# Side-chain changes in a minibinder for a Spongiibacter protein

The target was a DUF2796 domain-containing protein from Spongiibacter.

Target sequence: MRPAGSRLATRVARYTAYLAIVVCALAGSPLHAQHHRAHVHGVAELQLLQDGEMLSIELRSPALNILGFEHPVEHADYLQAAEQARAKLSDSGSLFRLEGGACQLATVSIDIAGSSNDSAHQRHNDVVASYVYQCKRAGTLQSLSTSIQRVFPSIHSLNVQWVLNHRQGAANINHNQQHIVFK

Starting binder sequence: MSEADRAELVFILKMYAVKFRVKAFRLDREAAGGISDPEERELTEEEARQLDGIADELRREAEEVARR

Structure prediction before any mutation:
């Protein structure tokens, strides 16, 4: 017999439902949605979304731009390239710098698709790096400087899109344009 | 729940909310600009709506937890 009626069961049920929603969403397997992304060699995408004090930056690129090849000759070559890429991607300060916002990096999540032991997925595989910041002065976020093309020279064009609370815009970075002012 | 536990839960909820929002934003932009197959475009748009719905729920829960 439970000693506290249903109060504990109600809280456990609420947290269990919340956890199930998060787990399902993190698994990336909605029951009806199957989707493949279009790939353009030499083009990467950078998307910034700010909601209150939280800022998410997502870098997405075909694996070729990041790893330097579409199809590895050996599985060991793939694992080494993926580890080197993961190290570069984990160092967000070497990739871009935010001016304003008083933003501090909270999490980094890097998905190198096809990093398992099977190269069959290389043709349409993306590298996705997700960076979440907590910005104590979110409204003062002013600009982005990027070194992504220097770190990954196979990226010739970077499409940048942002929604920063009530500001939104887009820019394309080719060659040496490395600075974007958010308007 | 302690004050520290509450603050951590609020942070986690907001963090996942913004992560789902940026994925939804990306999918909407892909559907608007890059997918020629109408069926694939509609599926992509529906996935974006689902991710935004999850983000809304997480954001709403974070605000509720913060008020307790």
């Amino acid at each position: 017999m439970r000693p506290a009626g249903s109060r504990l069961a109600t809280r456990v049920a609420r947290y269990t439902a919340y956890l199930a929603i998060v787990v399902c969403a993190l698994a990336g397997s909605p029951l009806h949605a199957q989707h493949h992304r279009a790939h353009v060699h030499g083009v990467a995408e950078l998307q910034l979304l700010q909601d209150g004090e939280m800022l998410s930056i997502e870098l997405r690129s075909p694996a070729l731009n990041i790893l330097g090849f579409e199809h590895p000759v050996e599985h060991a070559d793939y694992l080494q390239a993926a580890e080197q890429a993961r190290a570069k991607l984990s160092d967000s300060g070497s990739l871009f710098r935010l001016e304003g916002g008083a933003c501090q990096l909270a999490t980094v999540s890097i998905d190198i698709a096809g990093s398992s032991n099977d190269s069959a997925h290389q043709r349409h595989n993306d590298v996705v790096a997700s960076y979440v910041y907590q910005c104590k002065r979110a409204g003062t976020l002013q600009s982005l400087s990027t070194s992504i093309q220097r770190v990954f020279p196979s990226i010739h064009s970077l499409n940048v899109q942002w929604v920063l609370n009530h500001r939104q815009g887009a820019a394309n970075i080719n060659h040496n344009q490395q600075h974007i002012v958010f308007k | 729940m302690s004050e520290a536990d509450r603050a951590e839960l609020v942070f986690i909820l907001k963090m996942y909310a913004v992560k789902f929002r940026v994925k939804a934003f990306r999918l909407d932009r892909e559907a608007a600009g890059g997918i020629s197959d109408p069926e694939e475009r509609e599926l992509t748009e529906e996935e974006a709506r689902q991710l935004d719905g999850i983000a809304d729920e997480l954001r709403r829960e974070a605000e509720e937890v913060a008020r307790r």

All structures and binding effects described here were computed, and only experiments could confirm them.

## Round 1

Changing binder glutamate 61 to arginine left predicted affinity about the same. Glu61, on the binder's second helix, had no steady target contact, whereas arginine lay against target Tyr18 in a shifted pose. That contact brought no evident benefit, so the starting design remained the parent sequence, against which the next variant was compared.

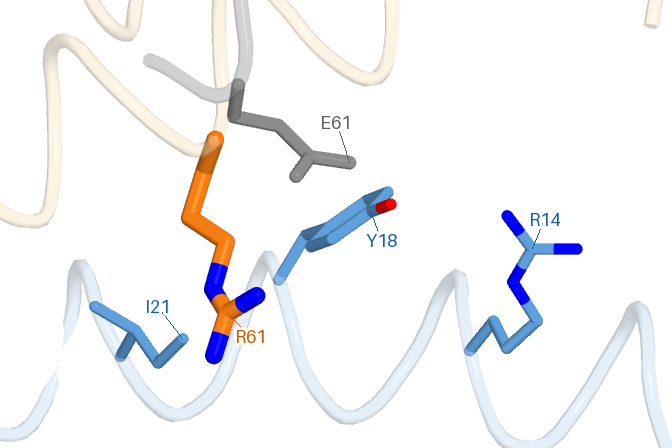
Glutamate 61 to arginine near target Arg14, Tyr18 and Ile21, with the old side chain gray, the new one orange and target residues blue. Each close-up shows one of several predicted models, with close polar atoms joined by dashes; only those that persist from model to model count as bonds in the text.

## Round 2

With leucine 13 changed to valine in the first helix, the binder ranked about the same. Neither side chain made steady contact with the target. As the pose shifted, binder Glu61 met target Tyr18 while binder Val22 left target Ser56. The substitution was dropped.

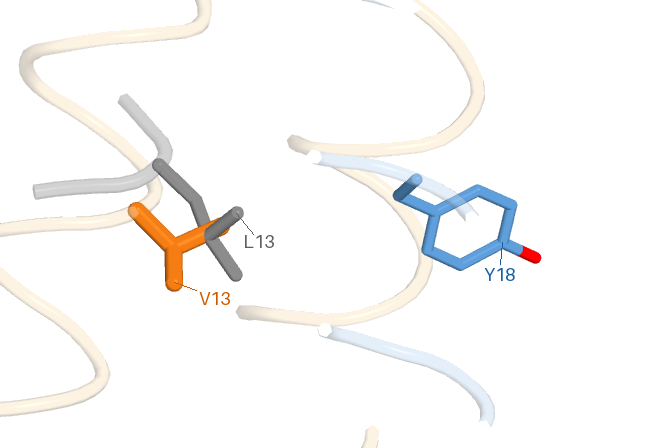
Leucine 13 to valine, with target Tyr18.

## Round 3

Arginine 29 to proline, together with leucine 58 to glutamate, ranked far worse. Binder Arg29 had rested against target Gln161, while binder Leu58 had no steady target contact. The variant could not be placed reliably on the target. Proline may have disrupted the first helix, or glutamate may have put a charge where the binder's fold needed a nonpolar group. Their effects could not be separated, and both were discarded.

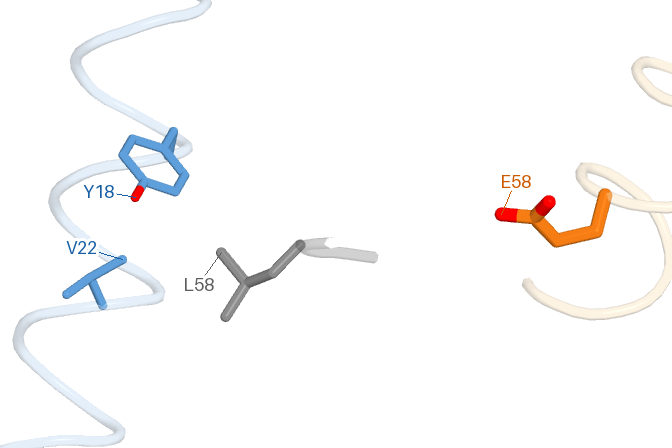
Leucine 58 to glutamate, overlaid on the parent's pose, with target Tyr18 and Val22.

## Round 4

Changing arginine 29 to leucine raised predicted affinity. Leucine kept the contact with target Gln161 and added target Gln47, both strand residues. A compact, helix-friendly side chain may have fitted against these glutamines better than a long, charged one. The pose also shifted, bringing salt bridges from binder Arg59 to target Glu53 and from binder Glu61 to target Arg14, so the gain need not have been local. This variant became the parent sequence.

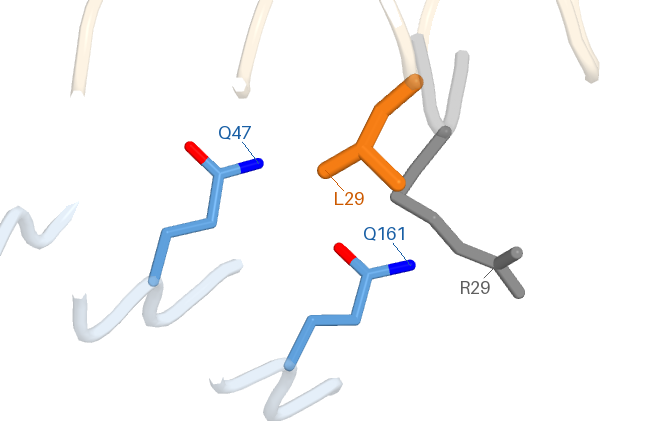
Arginine 29 to leucine, with target Gln47 and Gln161.

## Round 5

Predicted affinity was far lower with phenylalanine 11 changed to isoleucine and lysine 14 to histidine. In the parent, binder Phe11 lay against target Met54 and Ala106, while binder Lys14 touched target Met54 and formed a salt bridge with target Glu53. No dependable pose emerged for the variant. Isoleucine lacks the broad aromatic face, and histidine is shorter than lysine and usually uncharged, so either could have undermined this end of the interface. Neither was kept.

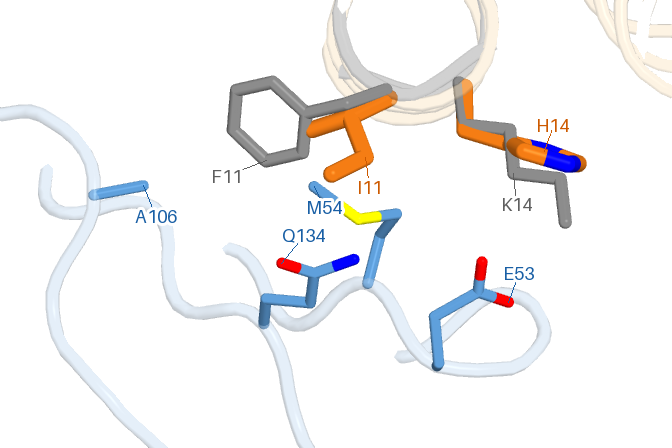
Phenylalanine 11 to isoleucine and lysine 14 to histidine, overlaid on the parent's pose, with target Glu53, Met54, Ala106 and Gln134.

## Round 6

Threonine 44 to alanine made little difference to the ranking. Neither residue engaged the target steadily from this second-helix position. Contacts elsewhere were traded: binder Phe20 met target Leu26, for example, while binder Glu61 lost its salt bridge to target Arg14. The parent sequence stayed as it was.

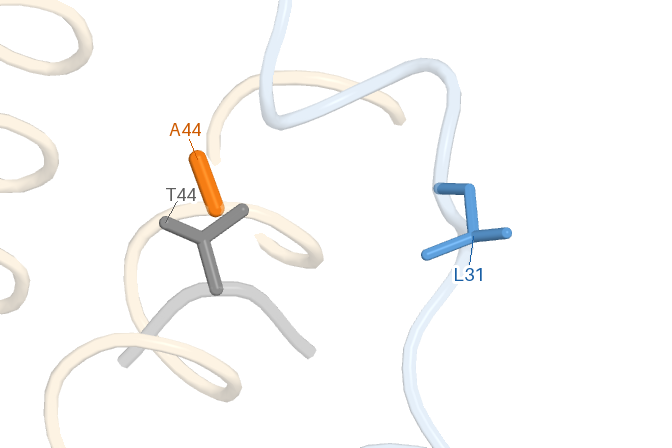
Threonine 44 to alanine, with target Leu31.

## Round 7

The binder ranked better with methionine 15 changed to leucine. From the first helix, methionine had touched target Thr107, whereas leucine also reached target Met54 and Val132. Its branched, less flexible side chain probably fitted this largely nonpolar strand patch more snugly. The gain came despite losses elsewhere, including binder Val18's contact with target Ser56 and binder Phe25's with target Gln161. Leu15 joined Leu29 in the parent sequence.

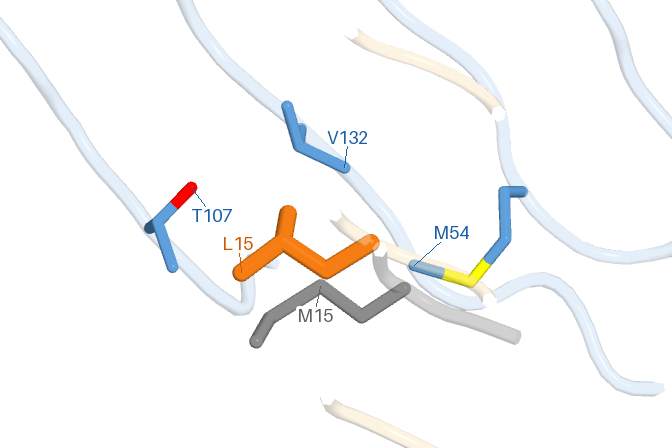
Methionine 15 to leucine, with target Met54, Thr107 and Val132.

## Round 8

Predicted affinity was essentially unchanged by substituting arginine 68 to leucine. At the binder's C-terminus, arginine had no steady partner on the target, and leucine only grazed target Arg11. Such a glancing contact probably buried little surface, and the substitution was not retained.

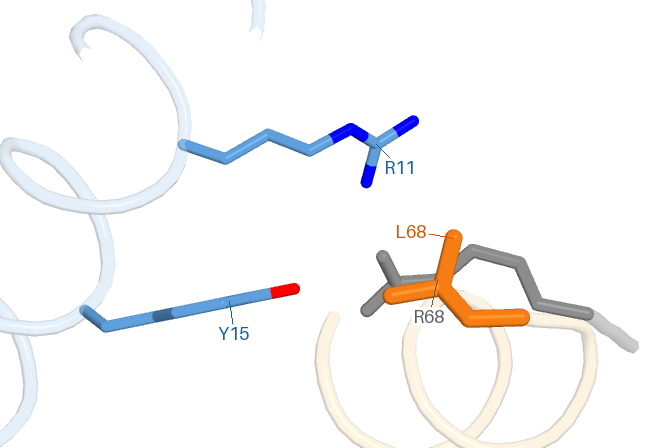
Arginine 68 to leucine, with target Arg11 and Tyr15.

## Round 9

Valine 18 to isoleucine, combined with valine 22 to methionine, gave higher predicted affinity. Binder Val18 had touched target Asp51 and Met54. Isoleucine kept those contacts and extended to target Leu49, Leu55, Ser56 and Val132. At binder position 22, valine had touched target Leu49, whereas methionine lay against target Gln47, Leu48, Ser56 and Glu58. Nearby, binder Phe25 gained contact with target Gln161 and Trp162.

The larger nonpolar side chains plausibly filled space between the first helix and the target's strands, although this round could not divide the credit between them. Both entered the parent sequence.

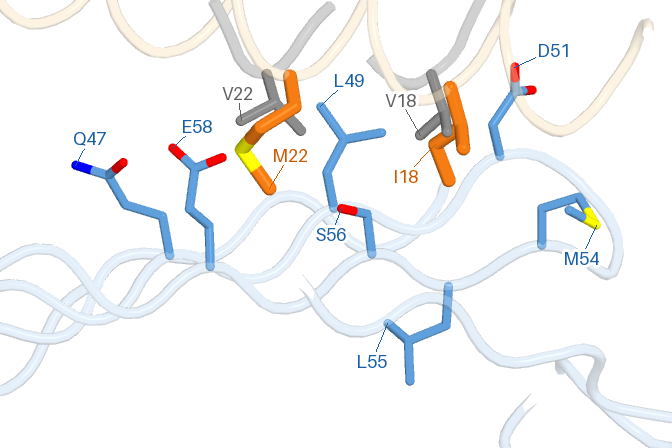
Valine 18 to isoleucine and valine 22 to methionine, with target Gln47, Leu49, Asp51, Met54, Leu55, Ser56 and Glu58.

## Round 10

With glutamate 40 changed to glutamine, the design ranked level with its parent. Binder Glu40 had only brushed His32 in a target loop, and glutamine made no steady contact in the shifted pose. The negative charge apparently contributed little. The substitution was set aside.

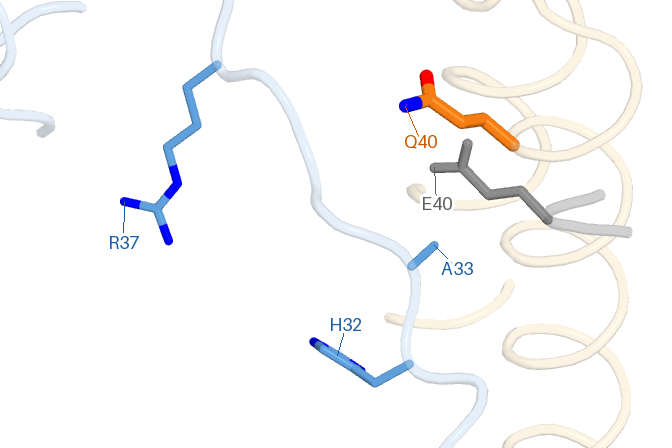
Glutamate 40 to glutamine, with target His32, Ala33 and Arg37.

## Round 11

Glycine 33 to serine, late in the first helix, left predicted affinity much as it was. Neither residue contacted the target steadily. The pose moved, letting binder Ile35 touch target His35 and binder Thr44 hydrogen-bond to it, but these additions brought no clear gain. Gly33 stayed.

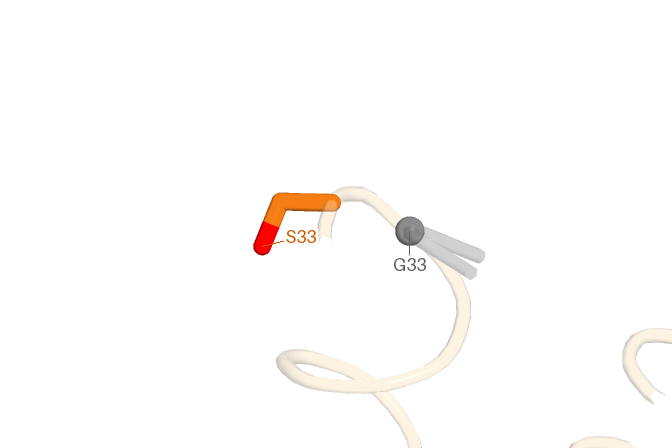
Glycine 33 to serine, with no target residue close enough to draw.

## Round 12

Threonine 44 to alanine, now tested in the current parent, ranked about the same. Binder Thr44 had a faint contact with target His32, which alanine lost. As in round 6, threonine's hydroxyl and methyl groups seemed dispensable, and the parent was unchanged.

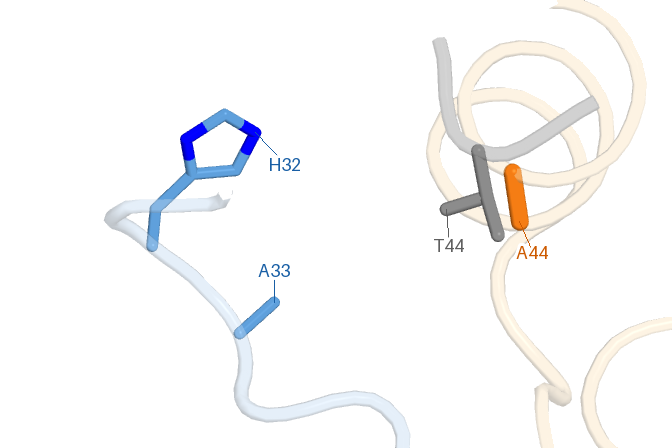
Threonine 44 to alanine, with target His32 and Ala33.

## Round 13

Changing phenylalanine 25 to leucine had little effect on predicted affinity. The binder's ring had spanned target Gln47, Leu49, Gln161, Trp162 and Val163, whereas leucine touched only Leu49 and Val163. The pose shifted, and binder Met22 lost contact with target Leu48. The retained hydrophobic contacts may have been the ones that mattered, making a ring unnecessary. With no gain from leucine, Phe25 was kept.

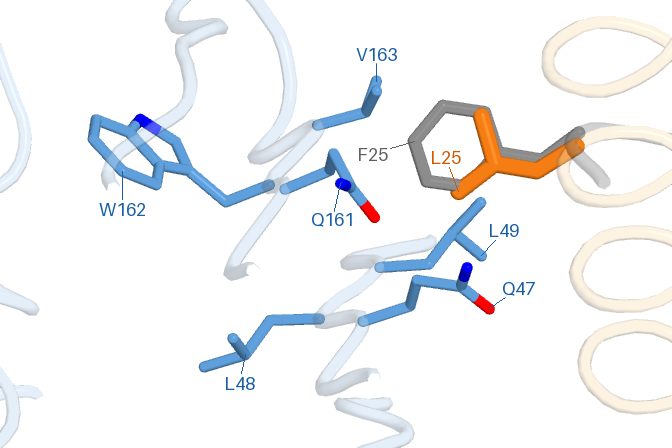
Phenylalanine 25 to leucine, with target Gln47, Leu48, Leu49, Gln161, Trp162 and Val163.

## Round 14

Substituting glutamate 61 to arginine in this parent left the ranking about level. Binder Glu61 now had a salt bridge to target Arg14 and lay against target Tyr18, while arginine held no steady contact in the shifted pose. Exposed salt bridges often contribute little because water competes for both charges, which may explain why reversing the charge was tolerated. Glu61 remained.

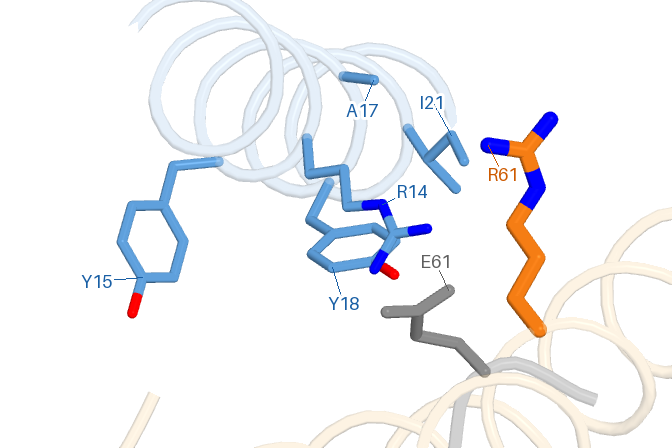
Glutamate 61 to arginine, with target Arg14, Tyr15, Ala17, Tyr18 and Ile21.

## Round 15

Predicted affinity held roughly steady when glutamate 40 was changed to glycine. The light touch on target His32 disappeared, the pose shifted, and binder Met22 lost target Leu48. Together with round 10, this suggested that binder position 40 needed neither its charge nor its side chain. Glycine was not adopted.

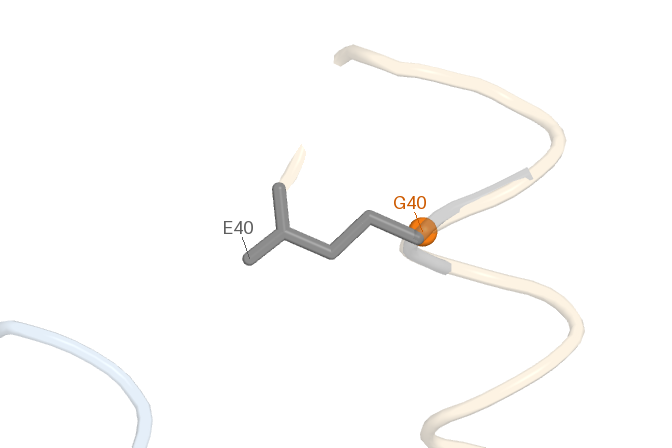
Glutamate 40 to glycine, with the old binder overlaid on the new pose and no target residue close enough to draw.

## Round 16

Isoleucine 18 to valine, paired with leucine 29 to alanine, ranked about the same as the parent. Binder Val18 gave up target Leu49 and Leu55 but kept Asp51, Met54, Ser56 and Val132. Binder Ala29 only skimmed target Gln47 and Gln161, where leucine had rested. Elsewhere, binder Ile35 met target His35.

This tolerance hinted that Met22 supplied much of round 9's gain, and that removing arginine mattered more in round 4 than adding leucine. Both inferences were tentative, since the substitutions came together and could have offset each other. Neither was carried forward.

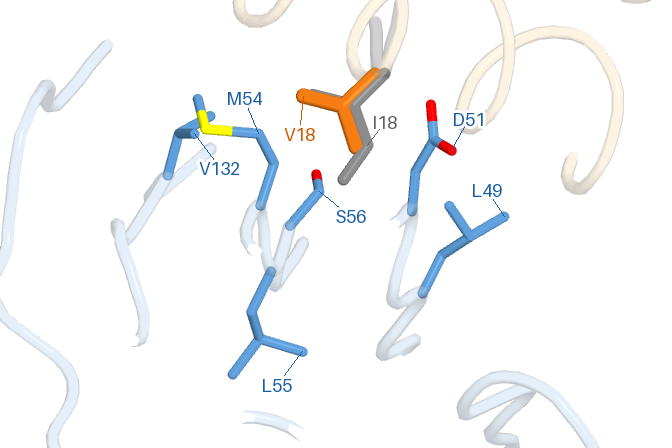
Isoleucine 18 to valine, with target Leu49, Asp51, Met54, Leu55, Ser56 and Val132.

## Round 17

Glutamate 57 to arginine produced no real change in predicted affinity. From the second helix, glutamate had just grazed target Ile21, and arginine found no steady partner as the pose shifted. Charge seemed unimportant at this peripheral position, and the parent was retained.

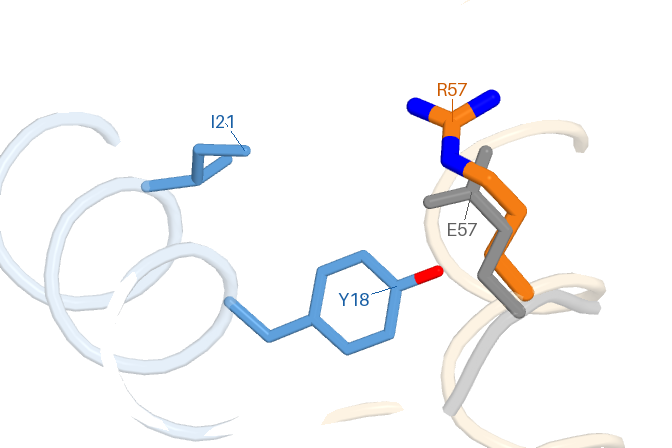
Glutamate 57 to arginine, with target Tyr18 and Ile21.

## Round 18

Changing isoleucine 35 to tyrosine and valine 65 to tryptophan gave a design that ranked alongside the parent. Neither the loop position 35 nor the second-helix position 65 contacted the target steadily before or after, although the pose shifted. The aromatic bulk apparently found nothing to bind against, and both substitutions were dropped.

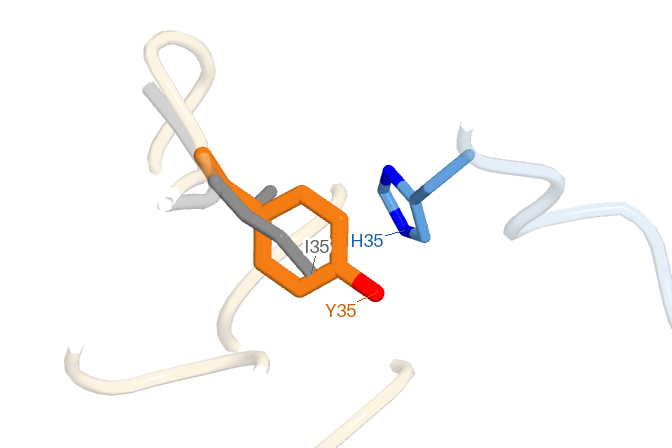
Isoleucine 35 to tyrosine, with target His35 and the old binder overlaid on the new pose.

## The final design

The best design was the one from round 9, carrying Leu15, Ile18, Met22 and Leu29. It ranked far better than the starting design, and its interface was predicted with confidence.

Final binder sequence: MSEADRAELVFILKLYAIKFRMKAFRLDLEAAGGISDPEERELTEEEARQLDGIADELRREAEEVARR

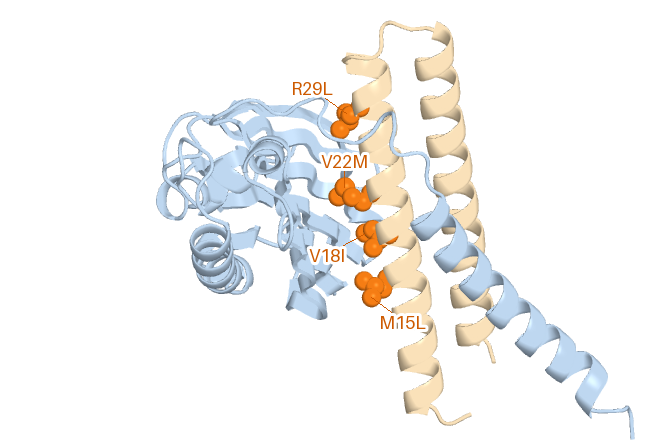
The final complex, with the target pale blue, the binder pale orange and side chains that differ from the start as orange spheres.

## What this target wants from a binder

The predictions favored a helix laying nonpolar side chains across the target's strands. Binder position 15 preferred leucine to methionine against target Thr107 and Val132. Position 18 accepted isoleucine or valine beside target Met54 and Ser56, with a long, flexible methionine at position 22 reaching target Gln47 and Glu58. Position 25 took phenylalanine or leucine over target Leu49 and Val163. Position 29 preferred leucine to arginine near target Gln47 and Gln161, and alanine was tolerated in a paired substitution.

The modelled interface also included binder Phe11 against target Met54, Ala106 and Gln134, and salt bridges from binder Lys14, Arg21 and Arg26 to target Glu53, Asp51 and Glu58, respectively. Those arginines were never varied, so their importance remained untested.

The predictions argued against replacing the aromatic Phe11 and positively charged Lys14 together with isoleucine and histidine, and against combining a helical proline at position 29 with glutamate at position 58. Changes of charge or bulk at the periphery achieved little. Every retained substitution lay on the face of the first helix that met the target's strands, and close nonpolar fit there was what the predictions favored most.